# Round-by-round edits to a minibinder for the DUF4362 domain-containing protein from Polyangium

The target is the DUF4362 domain-containing protein from Polyangium.

Target sequence: MPSEENGASSCGRETNVHGTGYDAAARACLWDAWLNGSTAGLMITMHTVEGDPISYMMRVRPGPIVDVTEDSRDRFGSPGVTRTTCKTLEKRAGSGDRFGFVLRGCDGRASEIVIP

Starting binder sequence: QVEEALRLLSPEEKRELRRRAREELRRLRRRSGRRSARRRYYNFTFHFNKGGITYVLFVRVPAQ

Folding the sequences together gives this model.
Amino acid sequence: MPSEENGASSCGRETNVHGTGYDAAARACLWDAWLNGSTAGLMITMHTVEGDPISYMMRVRPGPIVDVTEDSRDRFGSPGVTRTTCKTLEKRAGSGDRFGFVLRGCDGRASEIVIP
Amino acid sequence: QVEEALRLLSPEEKRELRRRAREELRRLRRRSGRRSARRRYYNFTFHFNKGGITYVLFVRVPAQ
């Protein structure tokens, strides 16, 4: 019955359009779960300058491990869904007191993934 | 909200930001002896002030 079982992330969903919609509480929720070795999920949908959505469904779990599923509609990239498992989650300072994420130790073609 | 943000820049302004992002990536690769990409995409952000609001515009460029 928890909404996370129906695809909804336990830390919520952020819809970010050119910085508007940044959700500090949702991002902190995921970060705190990582620090505690808990299981949690967060979806962040970024939009390119052209308005194309790129959704990052992140899930942290004991290991610790962070999984990310990227669902991209980016007209200048490779549209589609990519699933990656990474060994570490790090915060990355953005503008002001905002932060993004860097995933490191990732499997697949790229060893790291940045979520702004 | 998304619809208003989509009208924030003209098509020409959007193309210019992407052109600049591609140039920045080329400069980055040219001096450091570019190896296999460690990232599939490189992210570039641009700040844009309008109506007292600062927007953070996101351009993502494929590493290949």

The structures here are computed models, and whether each change strengthened, weakened or preserved binding was likewise judged by computation, not measured.

1. The starting design was the first incumbent. Round 1 made two edits, Arg18 to Ser and Arg38 to Met. Arg18, in the binder's helix 2, formed a salt bridge with the target's Glu50 and lay against its Phe76. Arg38, in a loop, paired backbone to backbone with the target's Ser111 and Glu112. The modeled complex suggested that the pair of edits greatly loosened binding versus the incumbent, which stayed. The variant could not be placed reliably on the target, so its new contacts are unknown. Ser is short and uncharged, so it probably could not replace Arg18's salt bridge.

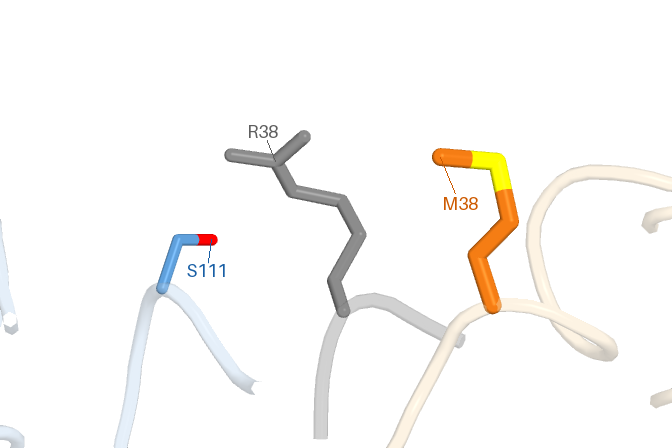
Arg38 to Met, with the old side chain in gray, the new one in orange and the target's Ser111 in blue, the variant laid onto the earlier design's pose. Each close-up shows one of several predicted models, with close polar atoms joined by dashes; some don't hold up in repeat predictions, and the text doesn't count them.

2. Round 2 combined Arg22 to Met with Phe58 to Asn. Arg22, in helix 2, only grazed the target's Phe76. Phe58, in strand 2, rested on the target's Met46, Thr48 and Pro116, while its backbone paired with that of Val49. The two edits were evaluated together for their effect on binding, and the predicted call was strongly unfavorable; the incumbent stayed. Again the model gave no dependable placement. A likely factor is that polar Asn is a poor substitute for Phe against Met46 and Pro116.

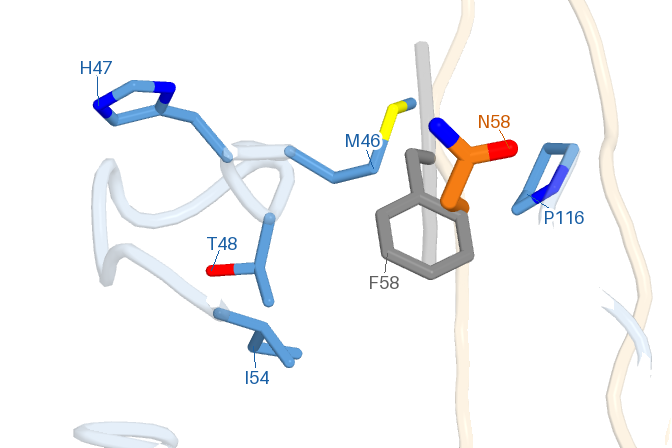
Phe58 to Asn near the target's Met46, His47, Thr48, Ile54 and Pro116, the variant laid onto the earlier design's pose.

3. Round 3 took two neighbors in helix 2, Lys14 to Met and Arg18 to Lys. Lys14 lay along the target's Val49; Arg18 held the salt bridge with Glu50 and the contact with Phe76. Annotation for the binder: the two edits were predicted to make it bind the target far worse, so the incumbent stayed. No reliable pose emerged. Lys keeps the positive charge of Arg, so lost charge at position 18 cannot be the explanation here, and the contacts do not supply another.

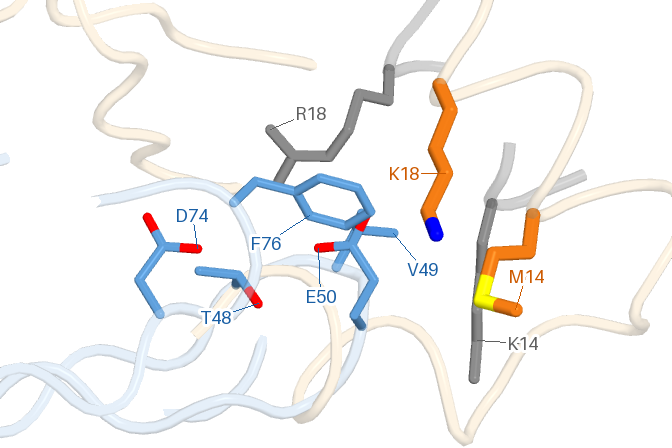
Arg18 to Lys and Lys14 to Met near the target's Thr48, Val49, Glu50, Asp74 and Phe76, the variant laid onto the earlier design's pose.

4. Round 4 changed Arg40 to Ile and Tyr41 to Ser. Arg40, in a loop, hydrogen-bonded to the target's Thr82 and lay against Ala110. Tyr41, in strand 1, covered the target's Gly77, and its side chain hydrogen-bonded to the backbone of Ser78. For this variant, predicted target affinity was far lower than the incumbent's, and the incumbent stayed. The new contacts could not be modeled with confidence. Ser is much smaller than Tyr and probably could not cover the same surface.

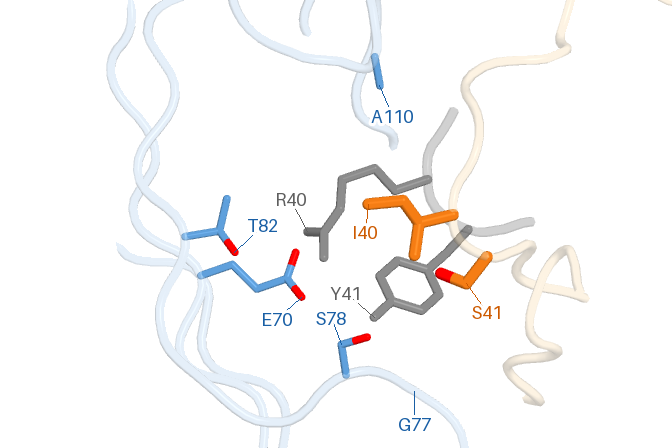
Arg40 to Ile and Tyr41 to Ser near the target's Glu70, Gly77, Ser78, Thr82 and Ala110, the variant laid onto the earlier design's pose.

5. Round 5 paired Ala37 to Arg with Val56 to Pro. Ala37, in a loop, had no lasting contact with the target. Val56, in strand 2, paired through its backbone with the target's His18. Following these edits, the modeled complex showed badly impaired binding, and the incumbent stayed. The binder shifted on the target. Pro56 touched His18, Gly19 and Pro116, but the backbone pairing with His18 was gone, as was Arg38's with Ser111 and Glu112. Proline has no backbone N–H to offer, which probably hurt in a strand that pairs with the target.

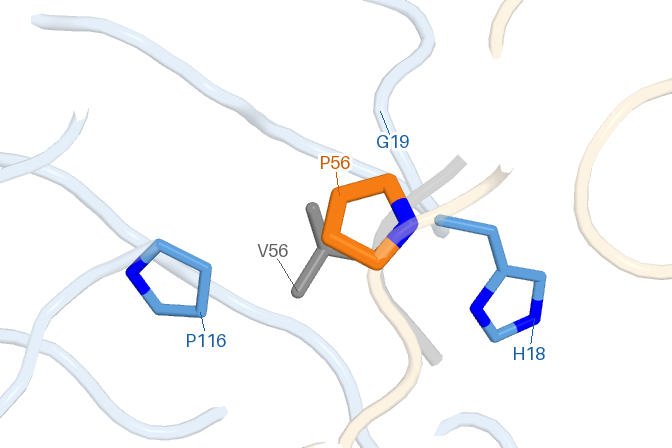
Val56 to Pro near the target's His18, Gly19 and Pro116, the old binder laid onto the new pose.

6. Round 6 made Leu6 to Ala and Arg39 to Lys. Leu6, in helix 1, sat against the target's Gly51. Arg39, in a loop, lay against the target's Glu112 and Val114 and formed a salt bridge with Glu112, though close to the like-charged Arg92. The double variant was predicted to leave this binder far less able to bind the target; the incumbent stayed. No trustworthy pose was found. Lys39 would keep the positive charge, so the smaller Ala6 may have mattered more, but this round cannot separate the two.

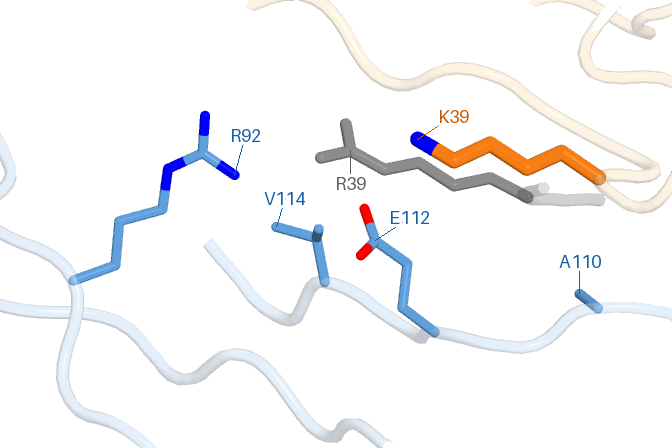
Arg39 to Lys near the target's Arg92, Ala110, Glu112 and Val114, the variant laid onto the earlier design's pose.

7. Round 7 joined Ala5 to His and Arg60 to Asp. Ala5, in helix 1, touched the target's Val17 and hydrogen-bonded through its backbone to His18. Arg60, in strand 2, lay on the target's Ile54, hydrogen-bonded to Tyr56 and Ser72, and formed salt bridges with Glu70 and Asp74. The modeled complex suggested that these edits greatly loosened binding versus the incumbent, which stayed. The pose was too uncertain to read. Asp60 would set a negative charge beside two others, a likely source of repulsion.

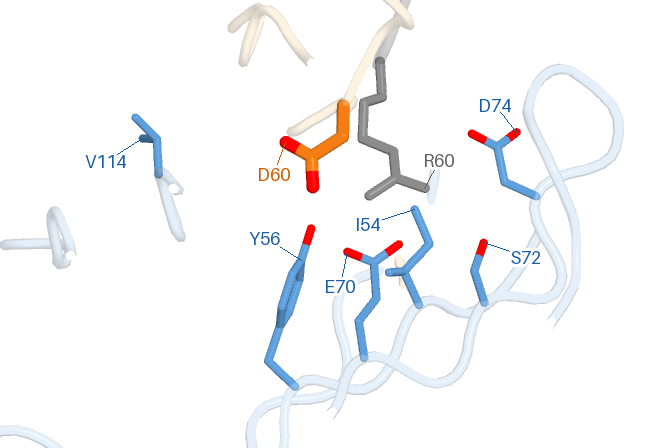
Arg60 to Asp near the target's Ile54, Tyr56, Glu70, Ser72, Asp74 and Val114, the variant laid onto the earlier design's pose.

8. Round 8 changed Leu9 to His and Leu17 to Gln. Leu9, in a loop, and Leu17, in helix 2, each made only marginal contact with the target's Val49. The pair was evaluated for its effect on binding, and the predicted call was strongly unfavorable; the incumbent stayed. The variant's placement was unreliable. Such slight contacts do not explain so large a drop, though both edits replaced a greasy side chain with a polar one.

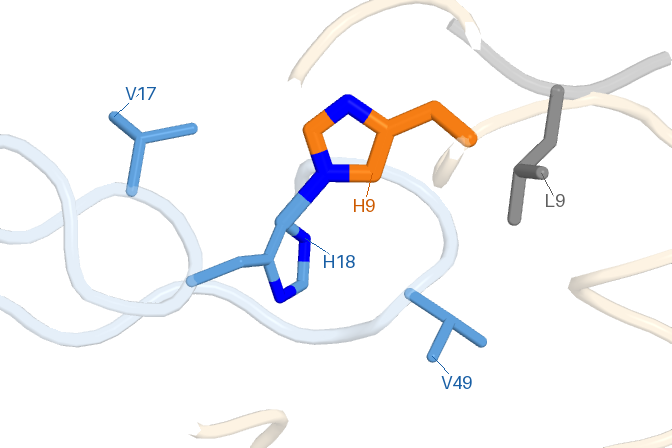
Leu9 to His near the target's Val17, His18 and Val49.

9. Round 9 made Glu3 to Leu and Val56 to Leu. Glu3, in helix 1, had no lasting contact with the target; Val56 still paired through its backbone with His18. Annotation for the binder: the two edits were predicted to make it bind the target better, and both were carried into a new incumbent. Leu56 kept the backbone pairing and added contacts with the target's Gly19, Ser95 and Arg98, while Leu3 still touched nothing on the target. Leu56's larger side chain may have helped, but the edits were not tested apart.

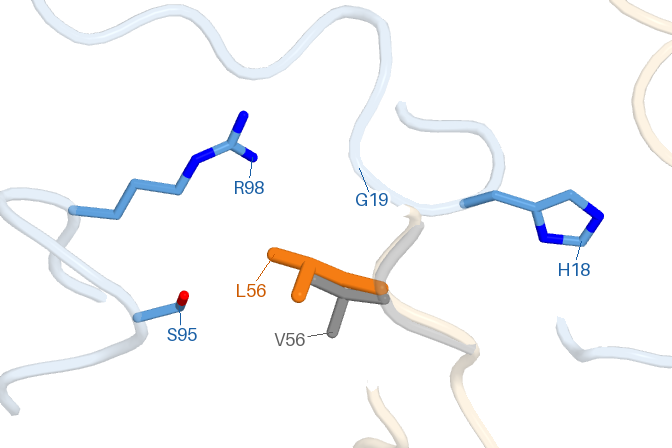
Val56 to Leu near the target's His18, Gly19, Ser95 and Arg98.

10. Round 10 changed Leu8 to Phe and Leu17 to Gly. Leu8, in a loop, lay against the target's His18; Leu17 merely brushed Val49. Predicted target affinity was far lower than the incumbent's, and the incumbent stayed. Neither new residue held a contact with the target. Leu9 gained contacts with His18 and Val49, but Leu5's predecessor, Ala5, lost its backbone hydrogen bond to His18. Phe is as hydrophobic as Leu but bulkier, so it may simply have fitted poorly.

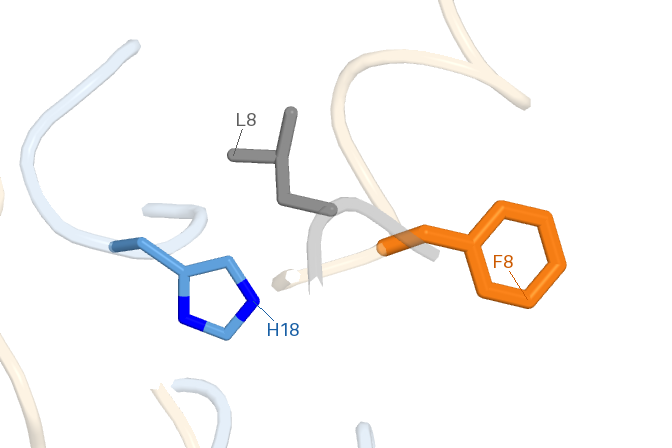
Leu8 to Phe near the target's His18.

11. Round 11 combined Ala37 to Pro with Phe58 to Asn. Ala37 had no lasting target contact; Phe58 rested on the target's Met46, Thr48 and Pro116 and paired through its backbone with Val49. Following these edits, the modeled complex showed badly impaired binding, and the incumbent stayed. Asn58 kept the backbone pairing but lost all three side-chain contacts. That fits a need for a hydrophobic side chain here, though Pro37 changed too.

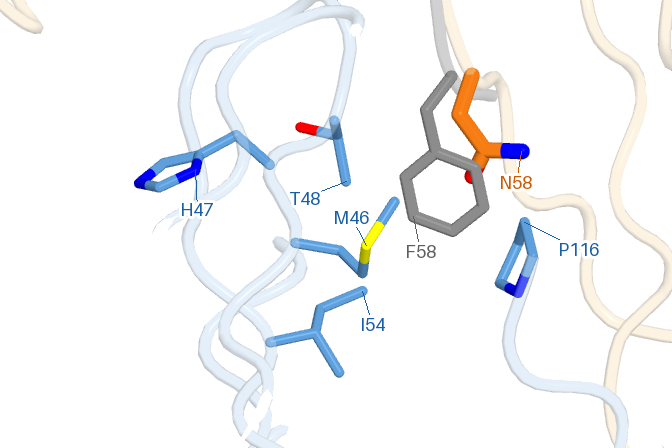
Phe58 to Asn near the target's Met46, His47, Thr48, Ile54 and Pro116.

12. Round 12 changed Leu8 to Arg and Tyr41 to Ser. Leu8 lay against the target's His18, and Tyr41 covered Gly77 and hydrogen-bonded to the backbone of Ser78. This variant was predicted to leave the binder far less able to bind the target; the incumbent stayed. No pose could be relied on. Losing Tyr41's broad aromatic side chain is a plausible cause, but Arg8 may share the blame.

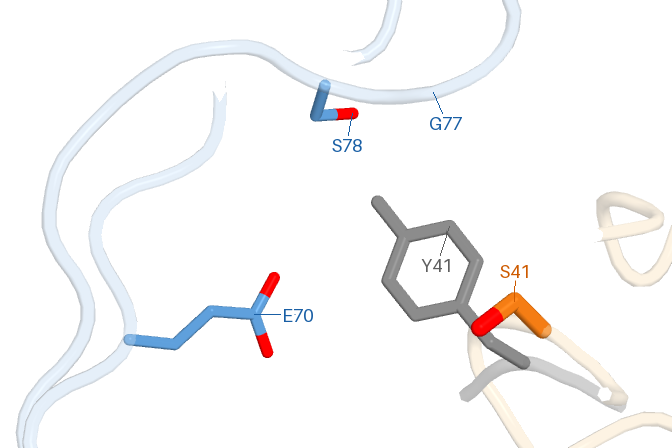
Tyr41 to Ser near the target's Glu70, Gly77 and Ser78, the variant laid onto the earlier design's pose.

13. Round 13 made Ala5 to Leu and Asn43 to Phe. Ala5 hydrogen-bonded through its backbone to the target's His18. Asn43, in strand 1, lay against Pro116, and its side chain hydrogen-bonded to the backbone of Val114. The modeled complex suggested that the pair tightened binding versus the incumbent, and both edits were carried forward. Leu5 kept the backbone bond and reached the target's Val17 and Thr20; Phe43 kept Pro116 but gave up the bond to Val114. Added hydrophobic surface probably helped, though credit cannot be divided.

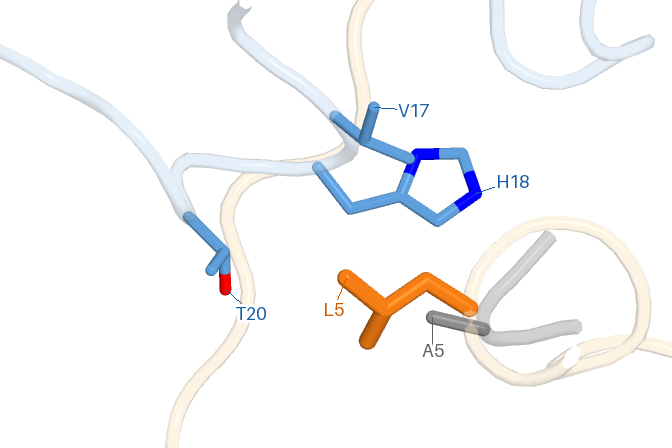
Ala5 to Leu near the target's Val17, His18 and Thr20.

14. Round 14 changed Leu5 to Met and Arg60 to His. Leu5 touched the target's Val17 and Thr20 and held the backbone bond to His18. Arg60 contacted Ile54 and Asp74, hydrogen-bonded to Tyr56 and Ser72, and bridged to Glu70 and Asp74. The two edits were evaluated together, and the predicted call was strongly unfavorable; the incumbent stayed. The binder shifted, Met5 lost its contacts, and His60 touched only Met46 and Ile54. His is mostly uncharged at neutral pH, so it probably answers the acidic pair poorly.

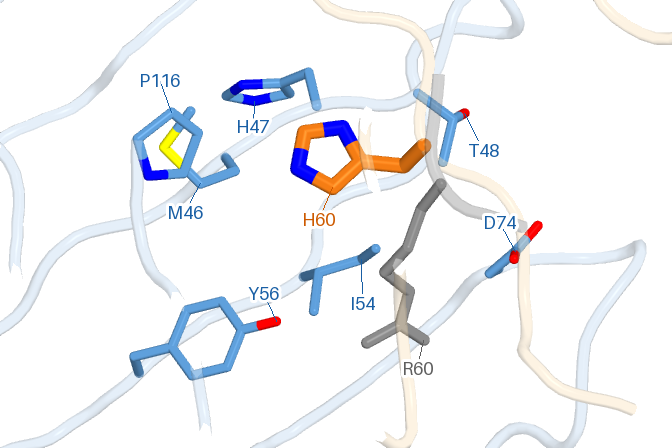
Arg60 to His near the target's Met46, His47, Thr48, Ile54, Tyr56, Asp74 and Pro116.

15. Round 15 made Ala37 to Ile and Phe43 to Ile. Ala37 had no lasting target contact, and Phe43 lay against Pro116. Annotation for the binder: these edits were predicted to make it bind the target worse, a plain rather than drastic loss, and the incumbent stayed. Ile37 gained the target's Glu112, and Ile43 touched both Met46 and Pro116. The contacts therefore do not explain the result, though Ile lacks the aromatic ring of Phe.

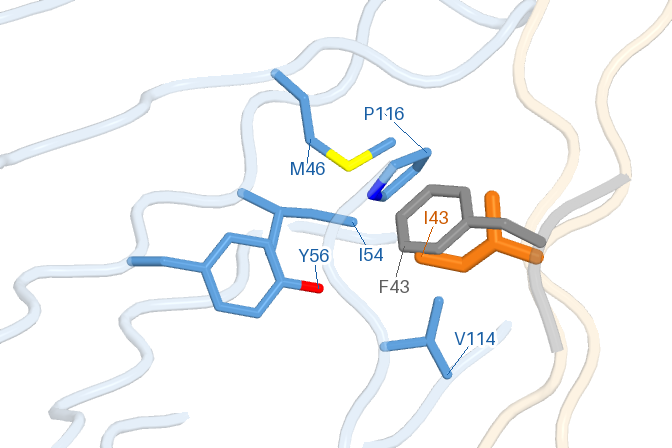
Phe43 to Ile near the target's Met46, Ile54, Tyr56, Val114 and Pro116.

16. Round 16 combined Ala37 to Pro with Leu56 to Ser. Ala37 again had no lasting target contact. Leu56 paired through its backbone with the target's His18 and Gly19 and lay against Gly19, Ser95 and Arg98. Predicted target affinity was similar to the incumbent's, which stayed. Ser56 kept both backbone pairings but none of the side-chain contacts, and Pro37 just brushed Ala110. The retained backbone pairing may be what preserved binding.

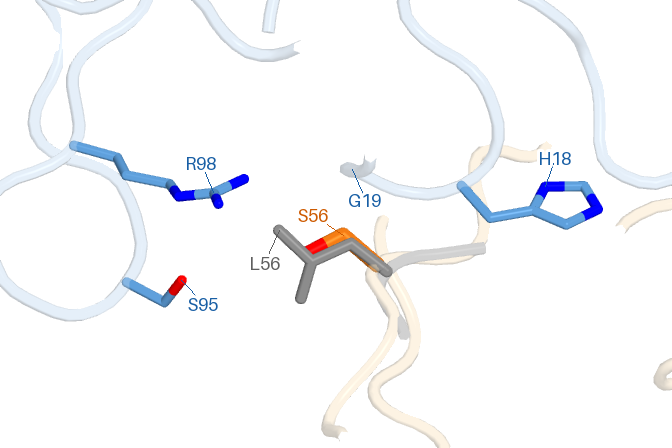
Leu56 to Ser near the target's His18, Gly19, Ser95 and Arg98.

17. Round 17 changed Ala37 to Leu and Phe58 to Pro. Ala37 had no lasting target contact; Phe58 rested on the target's Met46 and Pro116 and paired through its backbone with Val49. Following these edits, the modeled complex showed badly impaired binding, and the incumbent stayed. Pro58 touched His18, Met46 and Pro116, but the pairing with Val49 disappeared, as did Leu5's backbone bond to His18. Proline's missing N–H probably contributed.

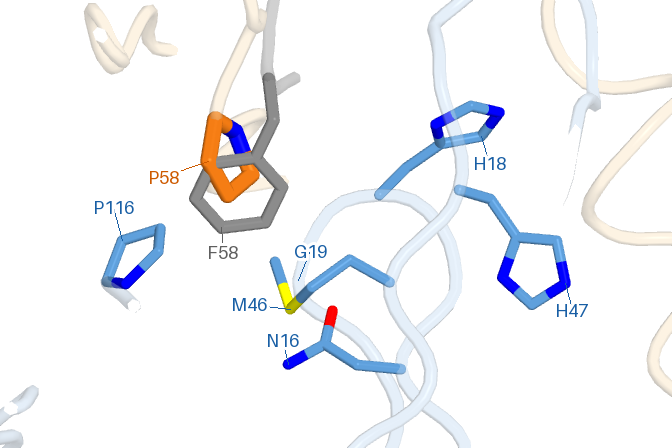
Phe58 to Pro near the target's Asn16, His18, Gly19, Met46, His47 and Pro116.

18. Round 18 made Leu6 to Phe and Leu56 to Asn. Leu6 made slight contact with the target's Gly51, and Leu56 had the backbone pairings and side-chain contacts described in round 16. The variant was predicted to leave this binder just as able to bind the target, and the incumbent stayed. Phe6 reached Val17, His47 and Gly51; Asn56 kept the pairing with His18 and hydrogen-bonded to Ser95. Leu8 lost His18 and Leu57 lost Val49, so gains and losses may have balanced.

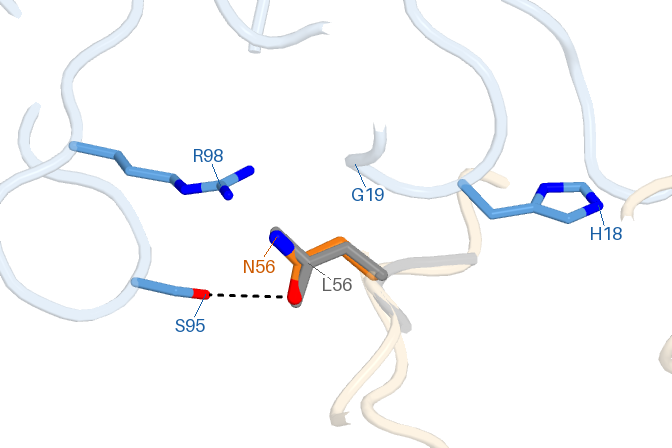
Leu56 to Asn near the target's His18, Gly19, Ser95 and Arg98.

19. Round 19 changed Arg39 to Val and Asn49 to Val. Arg39 lay against the target's Glu112 and Val114 and bridged to Glu112, close to Arg92. Asn49, in strand 1, had no lasting target contact. The modeled complex suggested that these edits did not change binding versus the incumbent, which stayed. Val39 kept only Glu112. Losing the salt bridge may have been offset by removing a positive charge from beside Arg92.

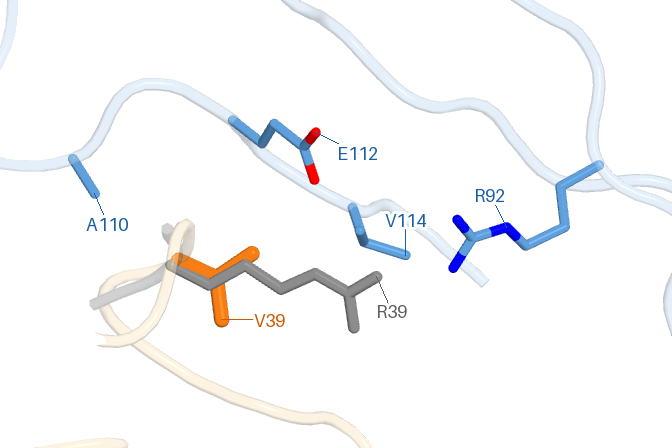
Arg39 to Val near the target's Arg92, Ala110, Glu112 and Val114.

The best design overall was the incumbent set in round 13, carrying Glu3 to Leu, Ala5 to Leu, Asn43 to Phe and Val56 to Leu. It was predicted to bind far better than the starting design.

Final binder sequence: QVLELLRLLSPEEKRELRRRAREELRRLRRRSGRRSARRRYYFFTFHFNKGGITYLLFVRVPAQ

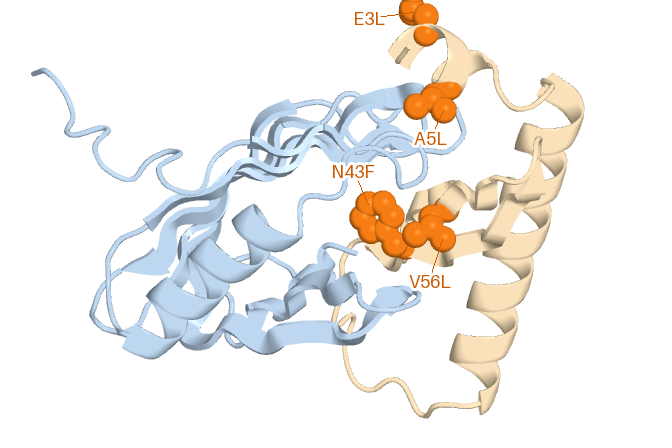
The whole final complex, with the target in pale blue, the binder in pale orange and the side chains that differ from the start as orange spheres.

What does this target want from a binder? The predictions favor a strand 2 that keeps its backbone pairing with the target's His18 and Val49. Position 56 seems to need that pairing more than any particular side chain: Leu, Ser and Asn all served, while Pro came with a large loss. Position 58 seems to need both the pairing and a large hydrophobic side chain such as Phe against Met46 and Pro116, since Asn and Pro each appeared in far weaker variants. At position 60, Arg suits the acidic Glu70 and Asp74; Asp and His are best avoided.

In helix 1, Leu is favored at position 5, where it meets Val17 and Thr20; the variants with His or Met there fared far worse, but each also altered Arg60. In helix 2, Arg18 looks worth keeping opposite Glu50 and Phe76, although both of its replacements came with a second edit. In strand 1, the predictions favor Tyr at 41, facing Gly77 and Ser78, and Phe at 43, against Pro116. Leu8 is also safest left alone, with the same doubt about paired edits. Position 39 looks more forgiving, since Val cost nothing detectable. Because every round changed two residues, each of these lessons would be firmer after testing the edits singly.